Shaping a nanobody against an Lrp/AsnC family regulator

A protein surface that mixes charged side chains with nonpolar ones poses a chemical problem: a binder must cover enough of it to hold on, while compensating every polar group it pulls away from water. Here that surface belongs to an Lrp/AsnC family transcriptional regulator from Methanomassiliicoccales, and the binder is a nanobody. All the structures are predictions, and the outcomes are computed from them rather than measured.

Target sequence: MNSAIVAMTNDIGAEGRVMETLCHMPSVKECYIVYGVYDILVKVDAPSEDEMSAAISAIRELPGVRSTLTLVVCKEHKK

Starting nanobody: DVQLQESGGGSVQAGGSLTLSCTASGLTSSRNWMGWYRQAPGKERELIATITSRSIPLYKDSVQGRFIITRDNTGDNTKSTVTLQMNRLKPEDTAVYYCNTLDLTTGESTWGQGTRVTVSS

Co-folded model of the target and the binder:
Amino acid sequence: MNSAIVAMTNDIGAEGRVMETLCHMPSVKECYIVYGVYDILVKVDAPSEDEMSAAISAIRELPGVRSTLTLVVCKEHKK
Amino acid sequence: DVQLQESGGGSVQAGGSLTLSCTASGLTSSRNWMGWYRQAPGKERELIATITSRSIPLYKDSVQGRFIITRDNTGDNTKSTVTLQMNRLKPEDTAVYYCNTLDLTTGESTWGQGTRVTVSS
């Protein structure tokens, strides 16, 4: 299983709609509206690099997404 | 108004295959996603596959490698047909399957009536 955190900047006021649309992506596991340089952070899980690339491409298709930064997860610890 | 017509459900033995079809008409934008959800008795409806307006398929892990979603759009962008090929079916795939459209511009969803799939062991 491959995991990434995708950070994005959104058009002004678009965060709610973008978050709602992300719920229509099976690969999206967690989604957060945040304060800071980025507006939304998304946890994406995919079984292969090809499926990960597809998910990232779908995110970039969404209206209201201006830019994305993909952070590949190398190690994860959850309590 | 967007209208969805689903077909292809039915009963099959475990290991078998079924193909579901969904035609959306009355689409007002080329920017829409289509997808399939399913709901087993006593469970919440779950998203199992989405296909983007550019035909990029996305799958839930439990169906990845067994299910194939594809889409065909008309040239005037008012009609789209989505197909879900379901292979190597298991009893846990038994559910009512719902087609969904999502308009990316408005955020509005339209749902099909549902088609039952039963997989016998």
């Amino acid at each position: 299983m491959n995991s990434a955190i995708v950070a994005m900047t959104n058009d002004i006021g678009a965060e709610g709609r973008v978050m709602e649309t992300l719920c229509h992506m099976p690969s999206v596991k967690e989604c957060y509206i945040v304060y800071g340089v980025y507006d939304i952070l998304v946890k994406v899980d995919a079984p292969s690099e090809d499926e990960m690339s597809a998910a990232i491409s779908a995110i970039r298709e969404l209206p209201g997404v201006r830019s994305t930064l993909t952070l590949v997860v190398c190690k994860e610890h959850k309590k | 108004d967007v209208q969805l017509q689903e077909s292809g459900g039915g009963s099959v033995q475990a290991g078998g295959s079924l193909t579901l079809s969904c035609t959306a008409s009355g689409l007002t934008s080329s920017r829409n996603w289509m997808g399939w959800y399913r709901q087993a008795p006593g469970k919440e409806r779950e998203l199992i596959a989405t296909i983007t307006s550019r035909s990029i398929p996305l799958y839930k892990d439990s169906v990845q490698g067994r299910f194939i979603i594809t889409r065909d759009n008309t040239g005037d962008n008012t009609k789209s047909t989505v197909t879900l090929q379901m292979n190597r079916l298991k009893p846990e795939d038994t559910a009512v399957y719902y087609c969904n459209t999502l308009d990316l511009t408005t955020g509005e969803s339209t749902w099909g009536q549902g088609t039952r799939v039963t997989v016998s062991s």

Numbering runs sequentially along each chain and follows no antibody scheme. Residues belong to the nanobody unless marked as the target's. Each mutant is built on the running best and compared with it. At first that is the starting design, which cannot be placed on the target with confidence.

The first mutant combines P57S in CDR2 with L104K in CDR3, two of the binding loops. Neither old residue has contacts that can be trusted. The mutant is a poorer predicted binder. It frees the backbone at one position and adds a charge at the other, but its placement is also uncertain, so no contact explains the loss.

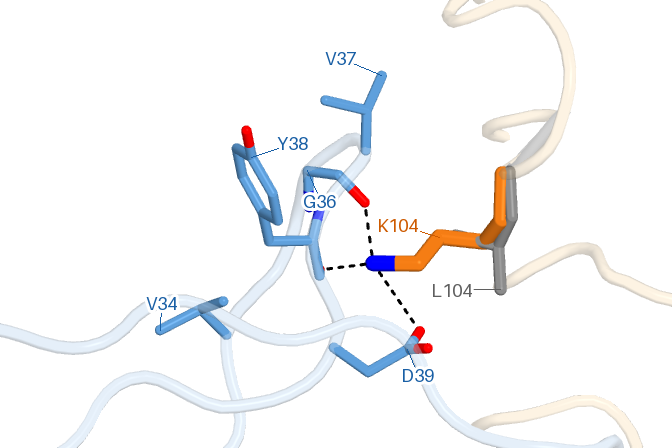
L104K near target V34, G36, V37, Y38 and D39, with the old binder laid onto the new pose; in close-ups the old side chain is gray, the new one orange and the target's residues blue. In every panel, a dashed line is a polar contact in that particular model; the text counts only contacts that most of the models share.

Next come I56H and L58D in CDR2, with L104F and T105N in CDR3, again at positions with no known partners. Predicted affinity falls, and no reliable binding mode emerges. Making two nonpolar CDR2 residues polar may be costly, but the four edits cannot be separated.

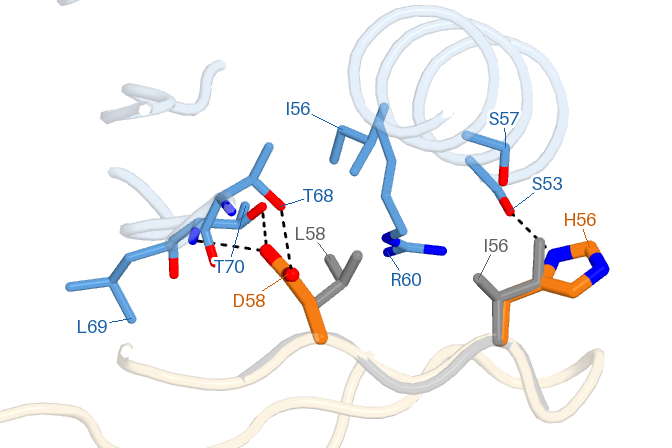
L58D and I56H, with the old binder laid onto the new pose, near the target's S53, I56, S57, R60 and T68 to T70.

T52L and R54G in CDR2 are then paired with L104R and T106V in CDR3, still on the unplaced starting design. This mutant scores below the running best. In effect an arginine moves between loops and two threonines turn nonpolar, yet the complex stays too uncertain to interpret.

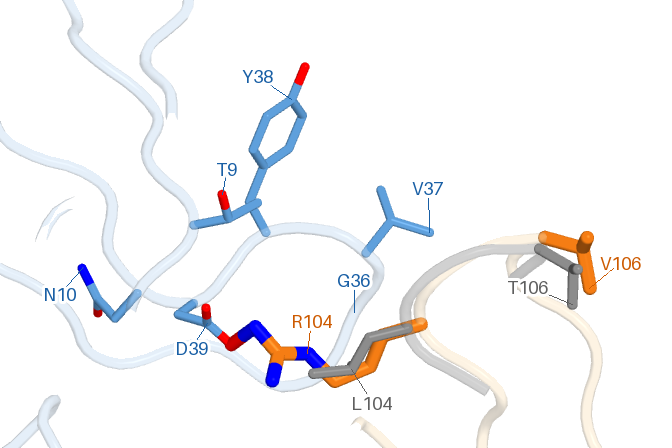
L104R and T106V near target T9, N10 and G36 to D39, with the old binder laid onto the new pose.

Another mutant reaches all three loops, with R31Y in CDR1, R54S in CDR2, and T106S and G107M in CDR3, none of which has an established contact to lose. It comes out behind in the prediction. Two positive charges are gone, but without a dependable structure the cause remains open.

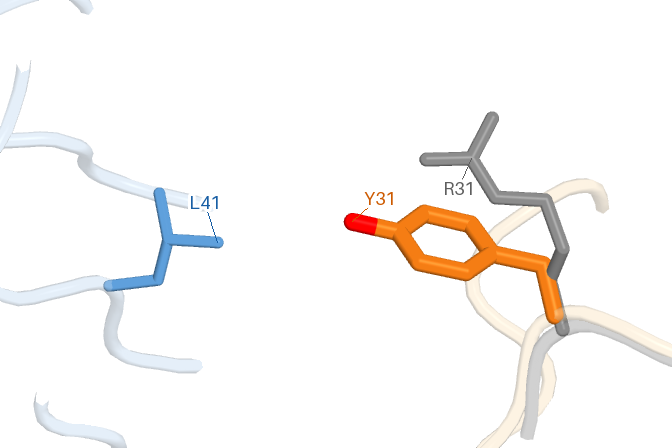
R31Y near target L41, with the old binder laid onto the new pose.

The single edit L102F replaces a CDR3 leucine, whose partners are likewise unknown, with an aromatic ring. The result is a predicted gain, and this mutant becomes the running best. The nanobody now takes a definite position, with F102 against target E20, T21 and H24. These lie along one side of a helix, and a broad, flat ring plausibly covers them better than a branched leucine does.

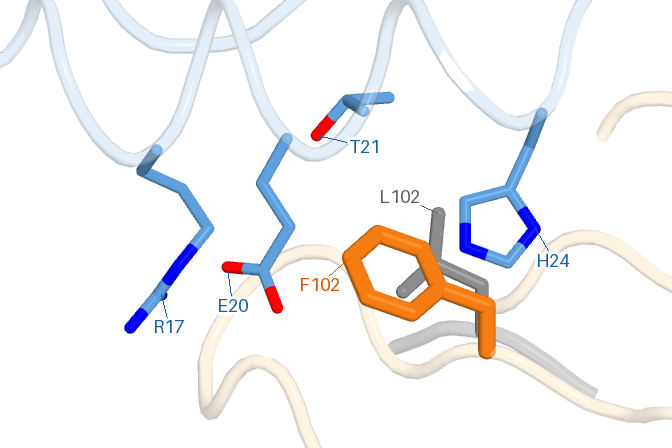
L102F beside target R17, E20, T21 and H24.

On that background, L58D changes a CDR2 leucine that rests on target M25, P26, A54 and A55. Predicted affinity falls sharply. The nanobody loses its defined position, probably because this nonpolar patch offers a carboxylate little in exchange for the water it must shed.

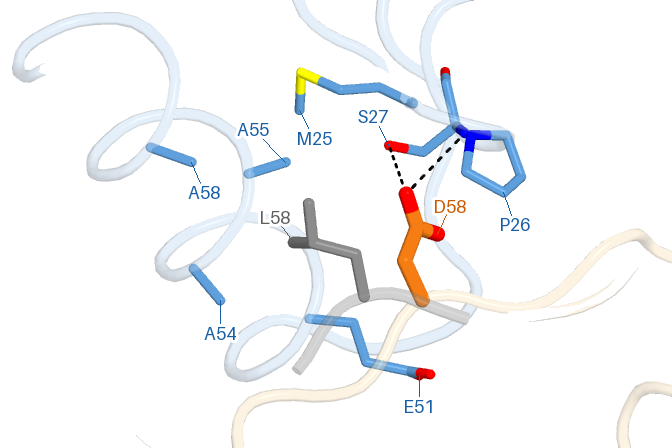
L58D among target M25, P26, S27, E51, A54, A55 and A58.

T52D and L104G are tried together. T52 only grazes target A58, whereas L104 lies against target T21 and P63 and makes a backbone hydrogen bond to target R17. The mutant scores far below the running best and has no trustworthy placement. Glycine removes a packing side chain and loosens the loop, while aspartate brings charge near a nonpolar residue; either could be responsible.

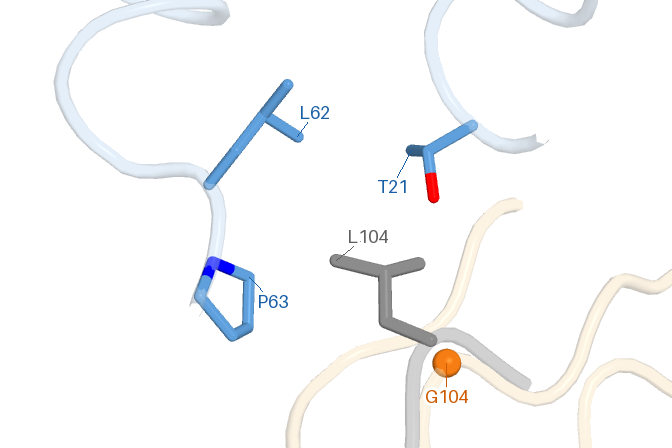
L104G near target T21, L62 and P63, with the mutant laid onto the earlier design's pose.

Y59H alters a CDR2 tyrosine that makes a backbone hydrogen bond to target E51. This is a better predicted binder, and H59 is carried forward. The same bond persists, as a main-chain bond can when the side chain changes. The smaller histidine may suit the acidic neighbour, but the contacts do not explain the gain.

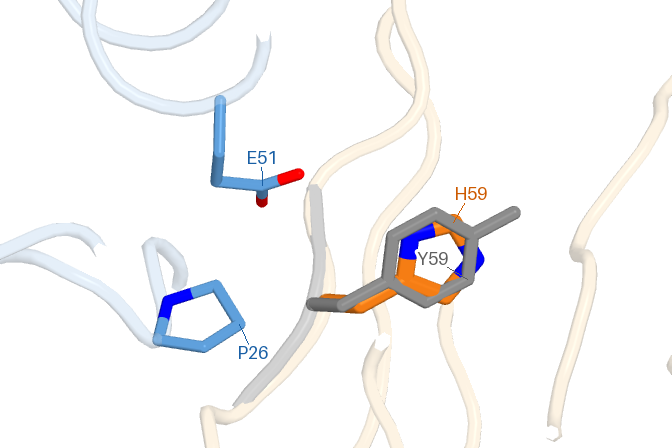
Y59H beside target P26 and E51.

P57A and L104I follow. P57 brushes target E51 and A54, and L104 still meets target R17, T21 and P63. The pair comes out ahead in the prediction, and both edits are kept. A57 makes the same light contacts, while I104 stays on target T21 and P63 without the hydrogen bond to target R17. Elsewhere, binder I56 gains packing on target A58, and binder R31 leaves target P63. The loops may have settled into a better fit, though neither edit can be credited alone.

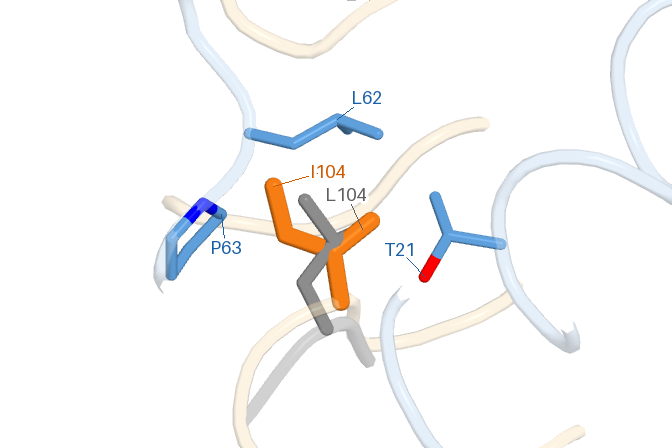
L104I beside target T21, L62 and P63.

I104F and T105S change neighbours in CDR3, where I104 sits on target T21 and P63 and T105 just reaches target R17 and P63. The predicted loss is large. Yet F104 keeps both packing partners, and each new residue makes a backbone hydrogen bond to target R17. The contacts give no explanation. The ring may be too bulky here, and added hydrogen bonds evidently do not guarantee improvement.

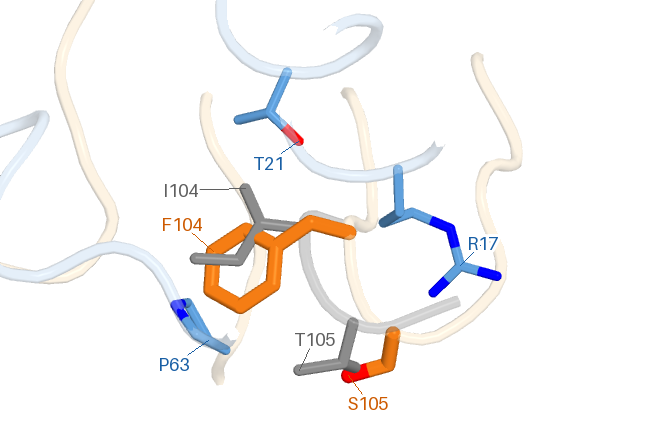
I104F and T105S beside target R17, T21 and P63.

The next mutant carries I56F, A57G, I104G and G107T. I56 lies on target A54, S57 and A58, and I104 on target T21 and P63. A57 lightly touches target E51 and A54, as G107 does target R17 and E20. This is a much poorer predicted binder, and its placement becomes uncertain. Both mutants with glycine at 104 have fared badly, which suggests that the side chain matters, although other edits accompany it each time.

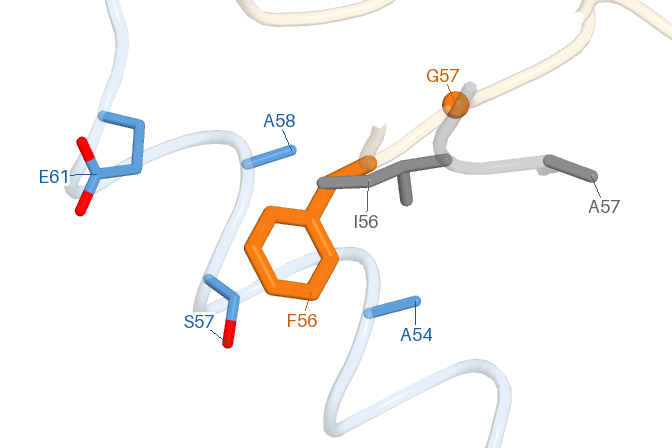
I56F and A57G near target A54, S57, A58 and E61.

N32T edits a CDR1 residue with no consistent target partner. The prediction is essentially unchanged, and the running best keeps N32. Threonine finds no steady partner either, which probably explains the indifference, even though binder D61 loses its contact with target P47.

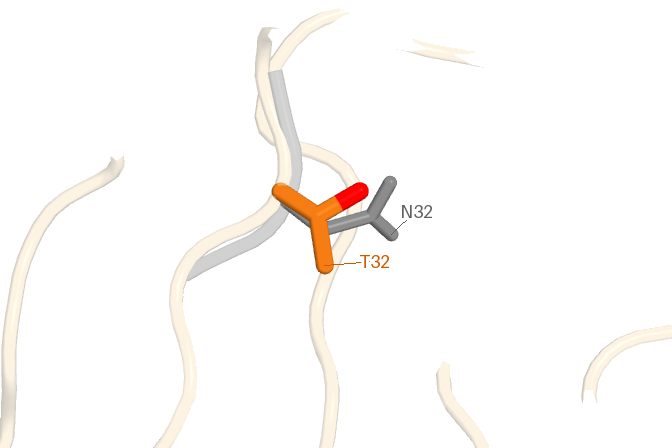
N32T, with no target residue close enough to be drawn.

S53N and S55G in CDR2 come with T105F and G107S in CDR3. Neither old serine holds a lasting contact, while T105 skims target R17 and P63, and G107 skims target R17 and E20. Predicted affinity rises, and all four edits join the running best. F105 now rests on target P63 and S107 on target E20; N53 just reaches target E61, and G55 has no steady partner. Binder T106 loses a backbone hydrogen bond to target R17. Aromatic rings often stack well on proline, so firmer packing may outweigh that lost bond, but the gain belongs to the group.

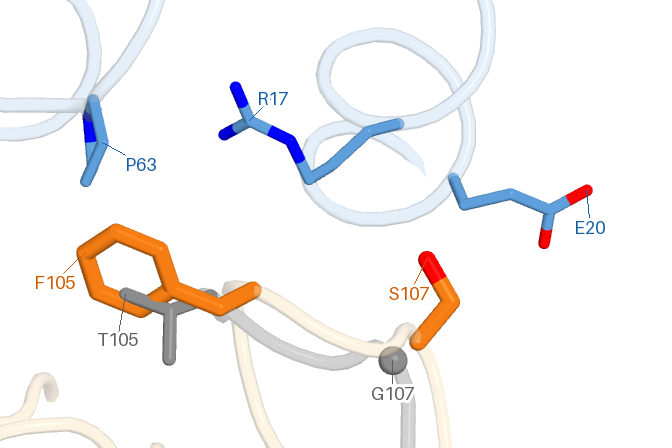
G107S and T105F beside target R17, E20 and P63.

R54V and F102D replace an arginine lying against target E61 and the ring that covers target E20, T21 and H24. The mutant comes out far behind in the prediction, with no reliable binding mode. It removes a positive charge beside one target glutamate and trades the ring for a negative charge beside another, so both edits may hurt.

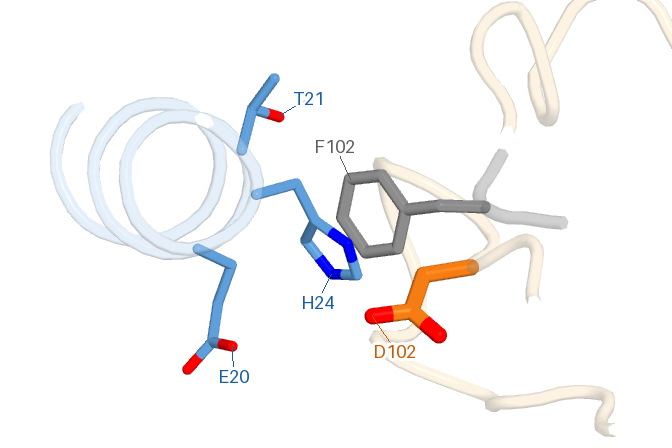
F102D near target E20, T21 and H24, with the mutant laid onto the earlier design's pose.

N53S and F105T restore two starting residues, where N53 grazes target E61 and F105 covers target P63. The outcome is a predicted loss. S53 has no stable contact, and T105 only brushes target R17 and P63. Binder S107 also loses its packing on target E20, though binder W33 gains some on target A58. At least one of N53 and F105 therefore helps, and its fuller contact makes F105 the likelier candidate.

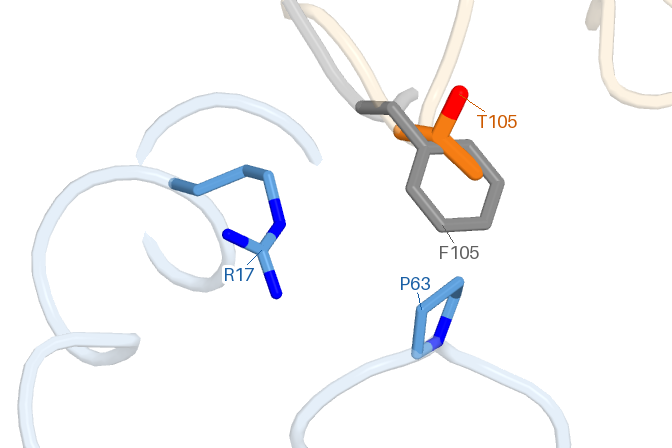
F105T beside target R17 and P63.

F102A cuts the side chain on target E20, T21 and H24 down to a methyl group. Predicted affinity falls steeply, and the nanobody can no longer be placed with confidence. With no other edit and no added charge, the likely cause is the missing ring surface.

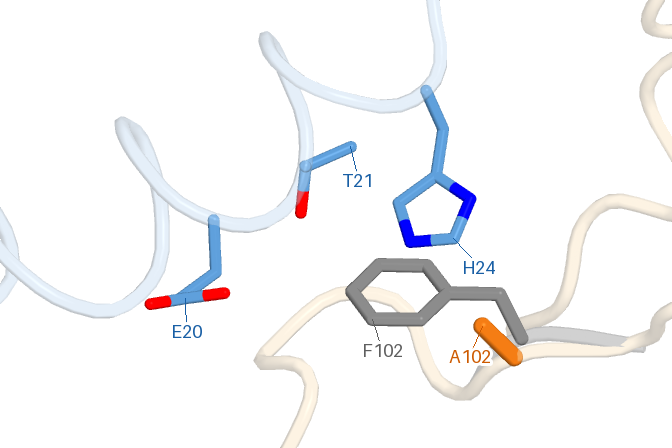
F102A near target E20, T21 and H24, with the mutant laid onto the earlier design's pose.

F102R exchanges the same ring, with the same partners, for a long, positively charged side chain. It scores far below the running best, and the binding mode is again undefined. Arginine could in principle pair with target E20, but size and complementary charge apparently cannot replace a rigid, nonpolar face.

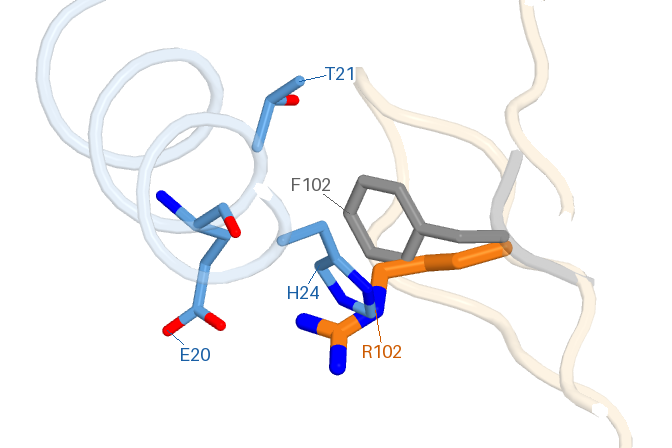
F102R near target E20, T21 and H24, with the mutant laid onto the earlier design's pose.

The overall best design carries S53N, S55G, P57A, Y59H, L102F, L104I, T105F and G107S. It is a far better predicted binder than the start, and its interface is modelled with confidence.

Final nanobody: DVQLQESGGGSVQAGGSLTLSCTASGLTSSRNWMGWYRQAPGKERELIATITNRGIALHKDSVQGRFIITRDNTGDNTKSTVTLQMNRLKPEDTAVYYCNTFDIFTSESTWGQGTRVTVSS

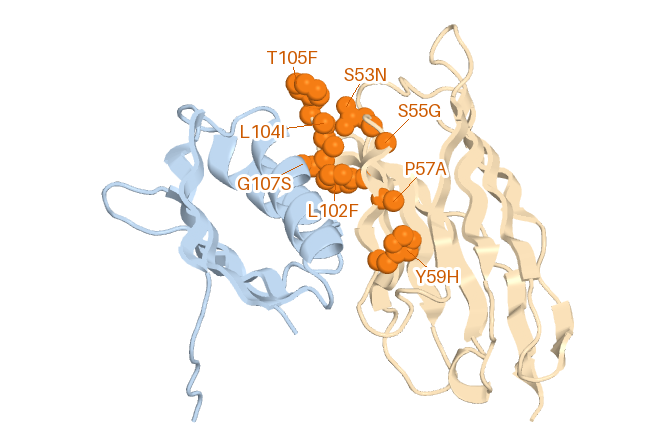
The whole final complex, with the target pale blue, the binder pale orange and the side chains that differ from the start as orange spheres.

Above all, the predictions favor phenylalanine at 102, against target E20, T21 and H24; leucine, alanine and arginine each leave the complex undefined. They also favor a nonpolar side chain such as leucine at 58, on target M25, P26, A54 and A55. Binder W33, Y37, L47 and T50 gather around target H24, with Y37 and T50 supplying hydrogen bonds, though no edit tests them. Histidine is preferred to tyrosine at 59, beside target E51.

On the weaker evidence of combined edits, the predictions favor medium-sized aliphatic residues at 104, on target T21 and P63, and at 56, on target A54, S57 and A58. The same kind of evidence supports a ring at 105 over target P63, serine at 107 by target E20, and arginine at 54 by target E61. They argue against glycine or a bulky ring at 104, and more firmly against aspartate at 58 or a small or charged residue at 102.